The target is Altered inheritance of mitochondria protein 41 from Batrachochytrium dendrobatidis.

Target sequence: MKSGKKTETAVLKSVMADIIYMEKSSQANQDISASAMIRKGIKRREESAVAFRAGNREDLALIEESEIQILNSLLPKQMSEECIAKIIGEIKERIGAKGLGDLGKVMKVANTELNSSVSSMKLVSEVAKKILSA

Starting minibinder: MSVVEELEELLKEAKDPRLKRIIRRVIREVKEYPLNDFLSEEEREQGHKKFLQIVVSSGKEFGDILYRVYKVLREYGFFVYEIFHEVLLKQ

All structures and binding outcomes here come from computational prediction, not measurement.

The first variant changes the binder with G63W and R74D, and shows a large predicted loss against the starting design, which remains the reference. In helix 4, G63 lies just within reach of target R57, while R74 forms salt bridges with target E64 and E67 but sits near target R45. The variant cannot be placed reliably, so crowding by tryptophan and lost charge pairing are only possible explanations.

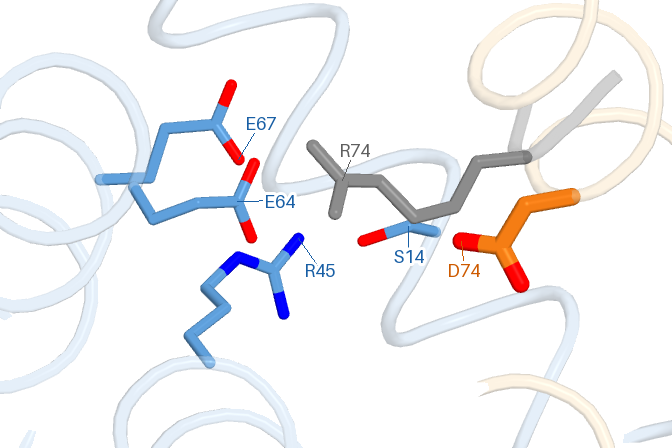
R74D laid onto the earlier pose near target R45, E64 and E67, with the old side chain gray, the new one orange and target residues blue. Only one of the repeated predictions is pictured each time, with dashes for its possible hydrogen bonds; a bond that most other predictions lack is treated as absent in the text.

E45D with R74E gives a predicted gain and becomes the reference. Binder position 45, in helix 3, goes from no steady contact to a salt bridge with target R44. E74 pairs with target R45 and rests against target S14, though it now neighbors the like-charged target E67. Binder K71 picks up target E64. Better charge matching probably helps, but acidity at 74 is no guarantee, given the earlier aspartate variant.

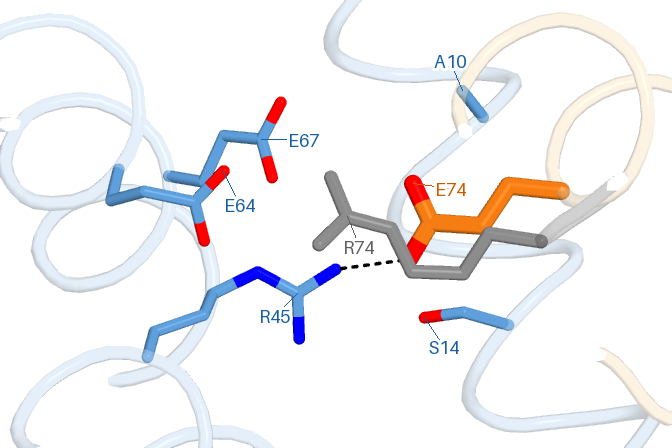
R74E beside target S14, R45, E64 and E67.

L39M and R44Q leave predicted binding essentially unchanged, and the reference stays. Loop position 39 hydrogen-bonds to target Y21 through its backbone, which methionine does equally well. In helix 3, binder R44 pairs with target D18 and lies against Y21, but is close to target R44. Glutamine gives up those contacts and hydrogen-bonds to that arginine instead, plausibly an even trade.

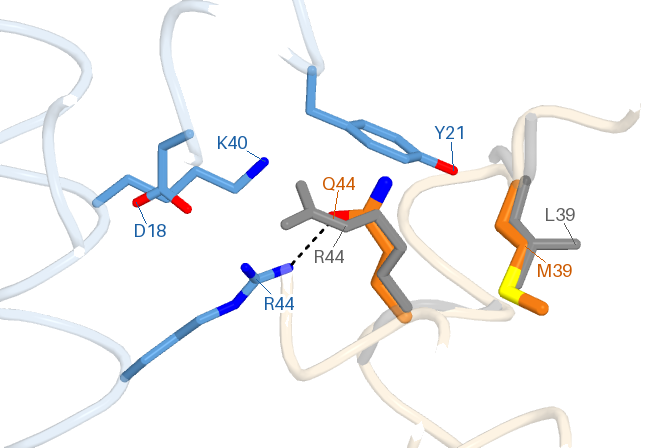
R44Q and L39M with target D18, Y21, K40 and R44.

Combining K60S and F79V brings a predicted loss, so neither is kept. Serine removes a positive charge from helix 4 near target R57, but hardly reaches that residue. Binder F79, in a loop, covers target A17, I20 and Y21, whereas valine retains only Y21. The reduced hydrophobic coverage likely outweighs any relief from repulsion.

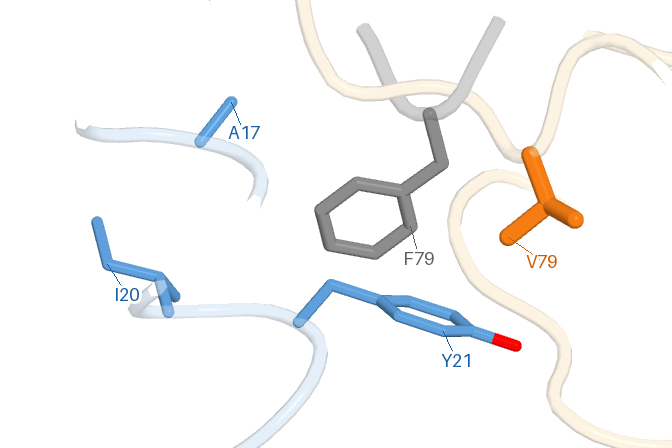
F79V at target A17, I20 and Y21.

With Y67F and Y81G, the predicted loss is large and the reference stands. Binder Y67, in helix 4, nestles against target F52, L60, I63 and E64, and hydrogen-bonds to E64. Y81, in helix 5, leans on target R44. The changes remove a hydroxyl and an entire ring, and glycine may also loosen the helix. With no dependable model of the complex, their effects cannot be separated.

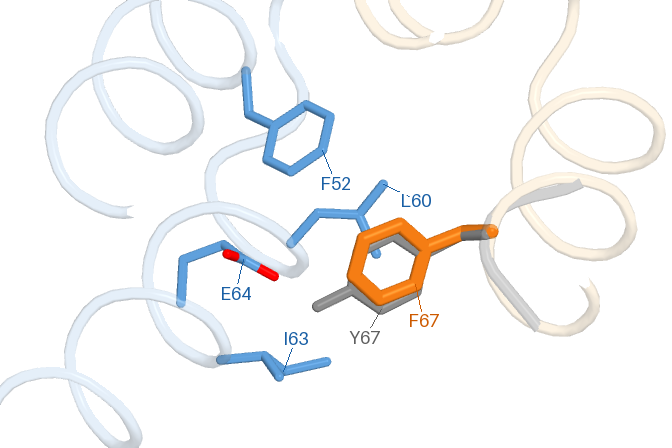
Y67F laid onto the earlier pose among target F52, L60, I63 and E64.

Y33P and E75L produce a predicted gain, and both enter the reference. Loop position 33 makes no steady target contact before or after. In helix 4, E75 touches and pairs with target K6; leucine gives up the salt bridge but spreads across target K6, T9 and A10. A nonpolar side chain seems to suit their methyl and methylene groups, although proline could contribute by stiffening its loop.

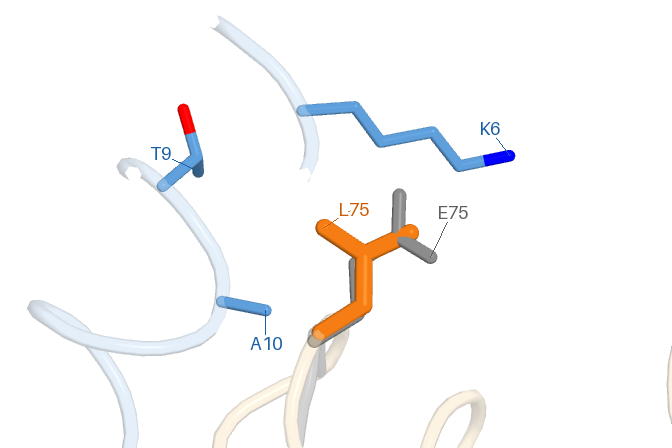
E75L against target K6, T9 and A10.

The next variant, D45N with F51V, suffers a large predicted loss and is set aside. Neutral asparagine loses the salt bridge to target R44, and valine loses the light touch that F51 has on target F52 from helix 3. Salt bridges from binder E41 to target R44 and from binder R44 to target D18 also vanish, suggesting a disturbance of the whole charged cluster.

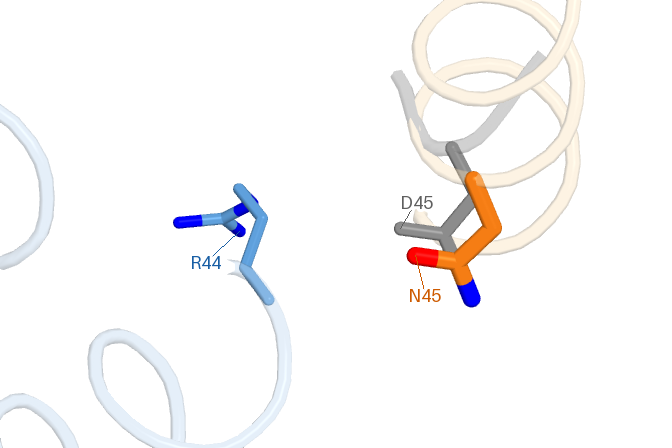
D45N near target R44.

For F38Y and F79S, the result is a predicted loss, leaving the reference in place. Binder F38, in a loop, rests on target Y21, K24 and S25, while tyrosine only grazes Y21, perhaps because its hydroxyl fits poorly. S79 merely brushes target A17 and Y21. A new backbone hydrogen bond from binder L75 to target K13 apparently cannot make up for the lost aromatic packing.

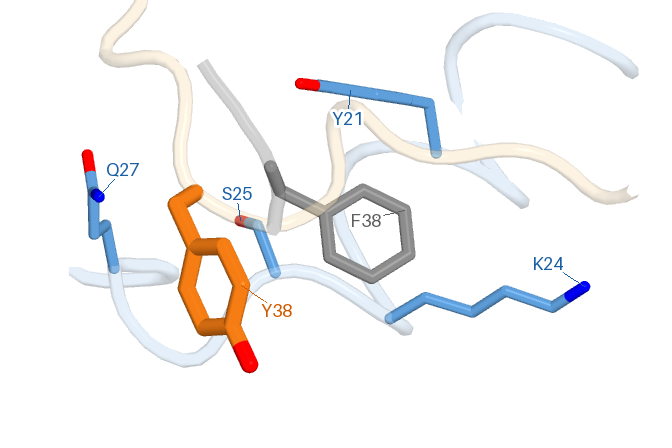
F38Y with target Y21, K24, S25 and Q27.

Pairing L52I with F79S registers a predicted loss and is not kept. Binder L52, in helix 3, fits against target S48, A51 and F52; isoleucine, which branches nearer the backbone, misses A51. S79 only skims target Y21, and the bond from binder L75 to target K13 reappears. The serine shared with the previous variant could explain the outcome, so the cost of isoleucine is uncertain.

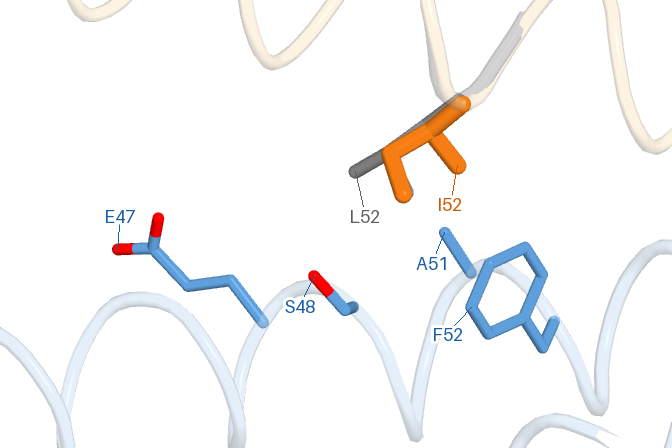
L52I beside target S48, A51 and F52.

F38Q and V56W lead to a large predicted loss, and the reference holds. Q38 keeps none of the phenylalanine's steady contacts. In helix 3, V56 meets target F52 and G55, but tryptophan meets only G55, perhaps being too bulky to settle there. The backbone bond from binder L39 to target Y21 and the bridge from binder R44 to target D18 also go, so both ends of this binding face appear weakened.

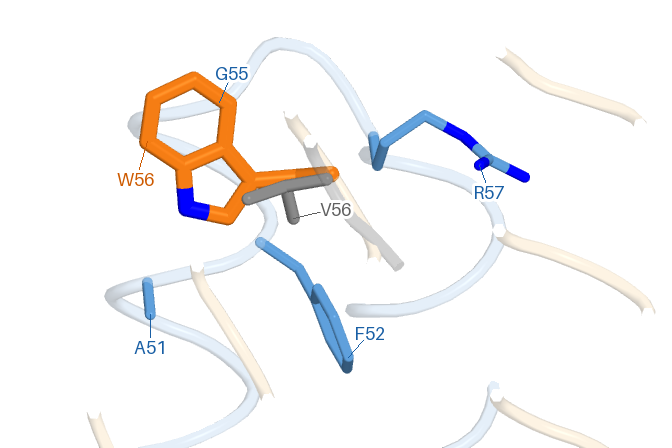
V56W near target A51, F52, G55 and R57.

R44K together with D64E yields a predicted loss and is dropped. Binder K44 still lies against target Y21 but no longer pairs with target D18. In helix 4, lengthening binder D64 to glutamate breaks its bridge to target R57 while leaving it near the acidic target D59. Since the Q44 variant gives up D18 without a net cost, position 64 is a reasonable suspect, though lysine also lacks that glutamine's hydrogen bond.

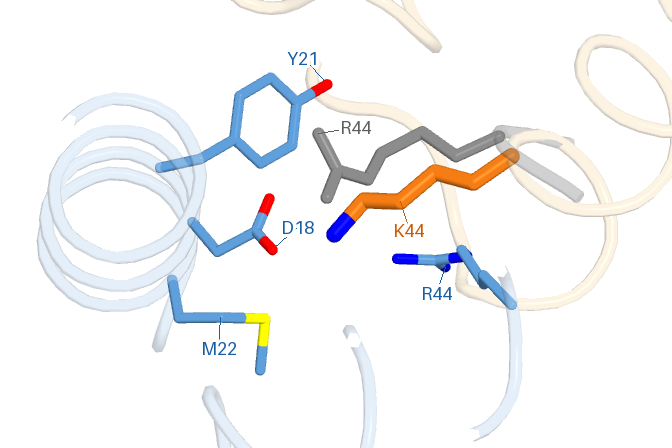
R44K with target D18, Y21, M22 and R44.

F38N and F79E register a predicted loss, with no update to the reference. N38 makes only glancing contact with target Y21, S25 and S26. E79 keeps target Y21, loses A17 and I20, and brings a negative charge near target D18. Polar side chains appear to be poor substitutes for the two rings around target Y21.

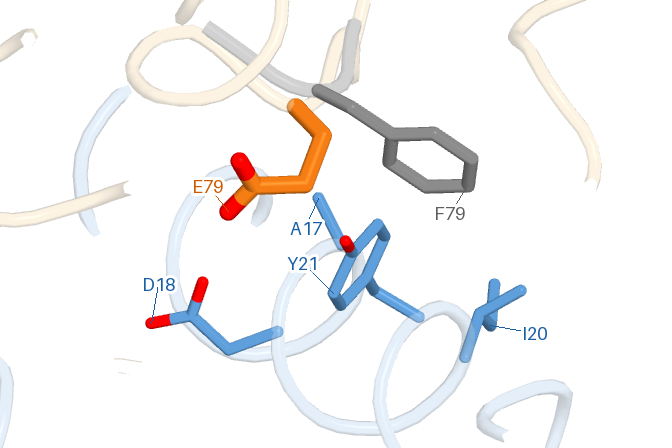
F79E among target A17, D18, I20 and Y21.

When K60D is combined with G77L, a large predicted loss follows and the variant is discarded. Binder D60 could in principle pair with target R57, yet scarcely reaches it. Loop residue G77 lightly touches target K13 and A17, and leucine brushes only A17. Binder F78 gains target I20 and K24, but binder E41 and D45 both lose target R44. Replacing the flexible glycine may reshape the loop and shift the binder.

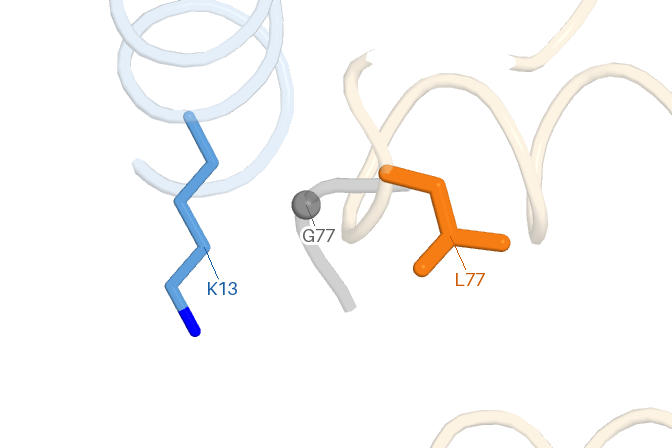
G77L near target K13.

Q53K with Y70K incurs a large predicted loss, so the reference is retained. Binder Q53, in helix 3, has no steady target contact, and Y70, in helix 4, only grazes target R45 and E64. No reliable bound arrangement emerges, and such sparse contacts do not explain why. Added positive charge near target R45 or a disturbed binder fold are possibilities.

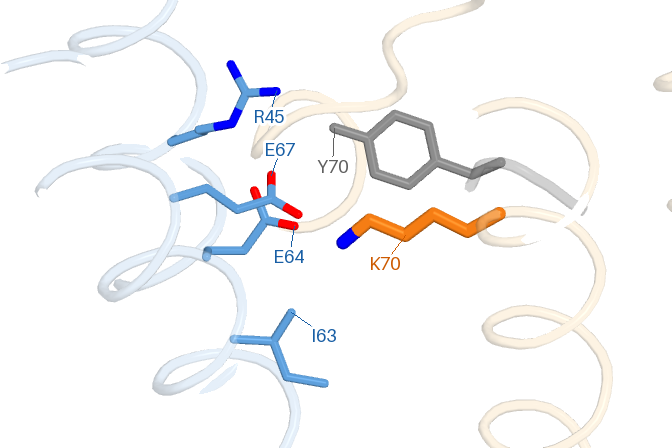
Y70K laid onto the earlier pose near target R45, I63, E64 and E67.

L75E and F79L show a predicted loss and are not adopted. Restoring glutamate recovers the bridge to target K6 but surrenders T9 and A10, consistent with the earlier gain for leucine. L79 holds target A17 and Y21 but misses I20, suggesting that even a sizeable aliphatic side chain covers this patch less well than phenylalanine.

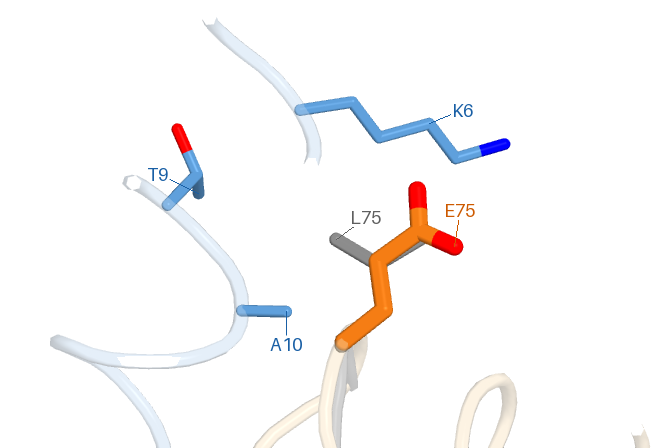
L75E at target K6, T9 and A10.

L39F plus E74K results in a predicted loss, and the reference is unchanged. F39 keeps the backbone bond to target Y21 but loses the one L39 makes to target Q27. K74 pairs with target E67 and, like the original arginine, sits near the like-charged target R45. Binder K71 loses its bridge to target E64. Pairing with R45 seems the better use of position 74.

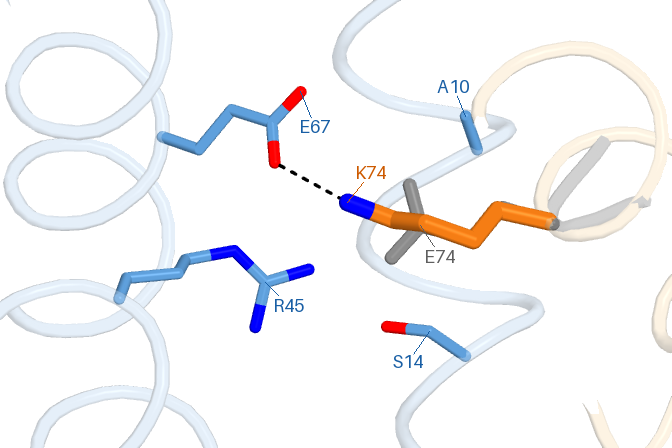
E74K with target S14, R45 and E67.

The best design carries Y33P, E45D, R74E and E75L, with a confidently modelled interface and a large predicted gain over the start.

Final sequence: MSVVEELEELLKEAKDPRLKRIIRRVIREVKEPPLNDFLSEEERDQGHKKFLQIVVSSGKEFGDILYRVYKVLELYGFFVYEIFHEVLLKQ

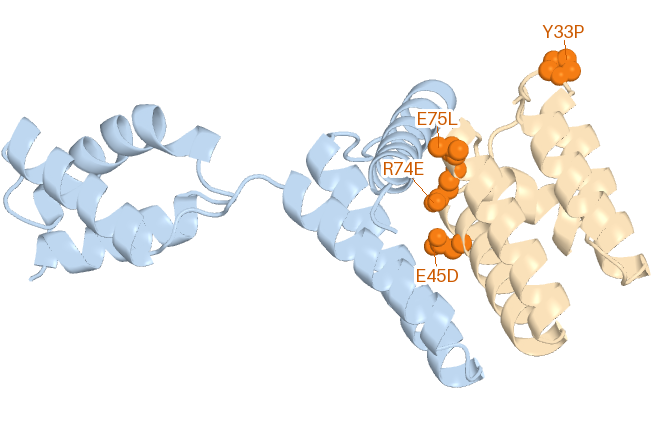
The final complex, with the target pale blue, the binder pale orange and side chains that differ from the start as orange spheres.

The predictions favor a binder that covers the target's nonpolar patches and matches the charges between them. Around target Y21, they favor phenylalanine at binder positions 38 and 79, supported by backbone hydrogen bonds from position 39. Around target F52, the best design uses L52, V55, V56 and Y67, the last also hydrogen-bonding to target E64. Leucine is preferred to glutamate at 75, against target K6, T9 and A10.

The favored charge pattern places binder E41 and D45 by target R44, binder E74 by target R45, binder K71 by target E64 and E67, and binder D64 by target R57. Methionine at 39 and glutamine at 44 are tolerated together.

The predictions argue against smaller or polar residues at 38 and 79, a positive charge at 74, neutralizing D45 and lengthening D64. Bulk at 56, 63 or 77 and replacement of the aromatics at 51, 67, 70 or 81 also accompany large predicted losses. Because every change comes with a partner, these preferences for single positions remain inferences.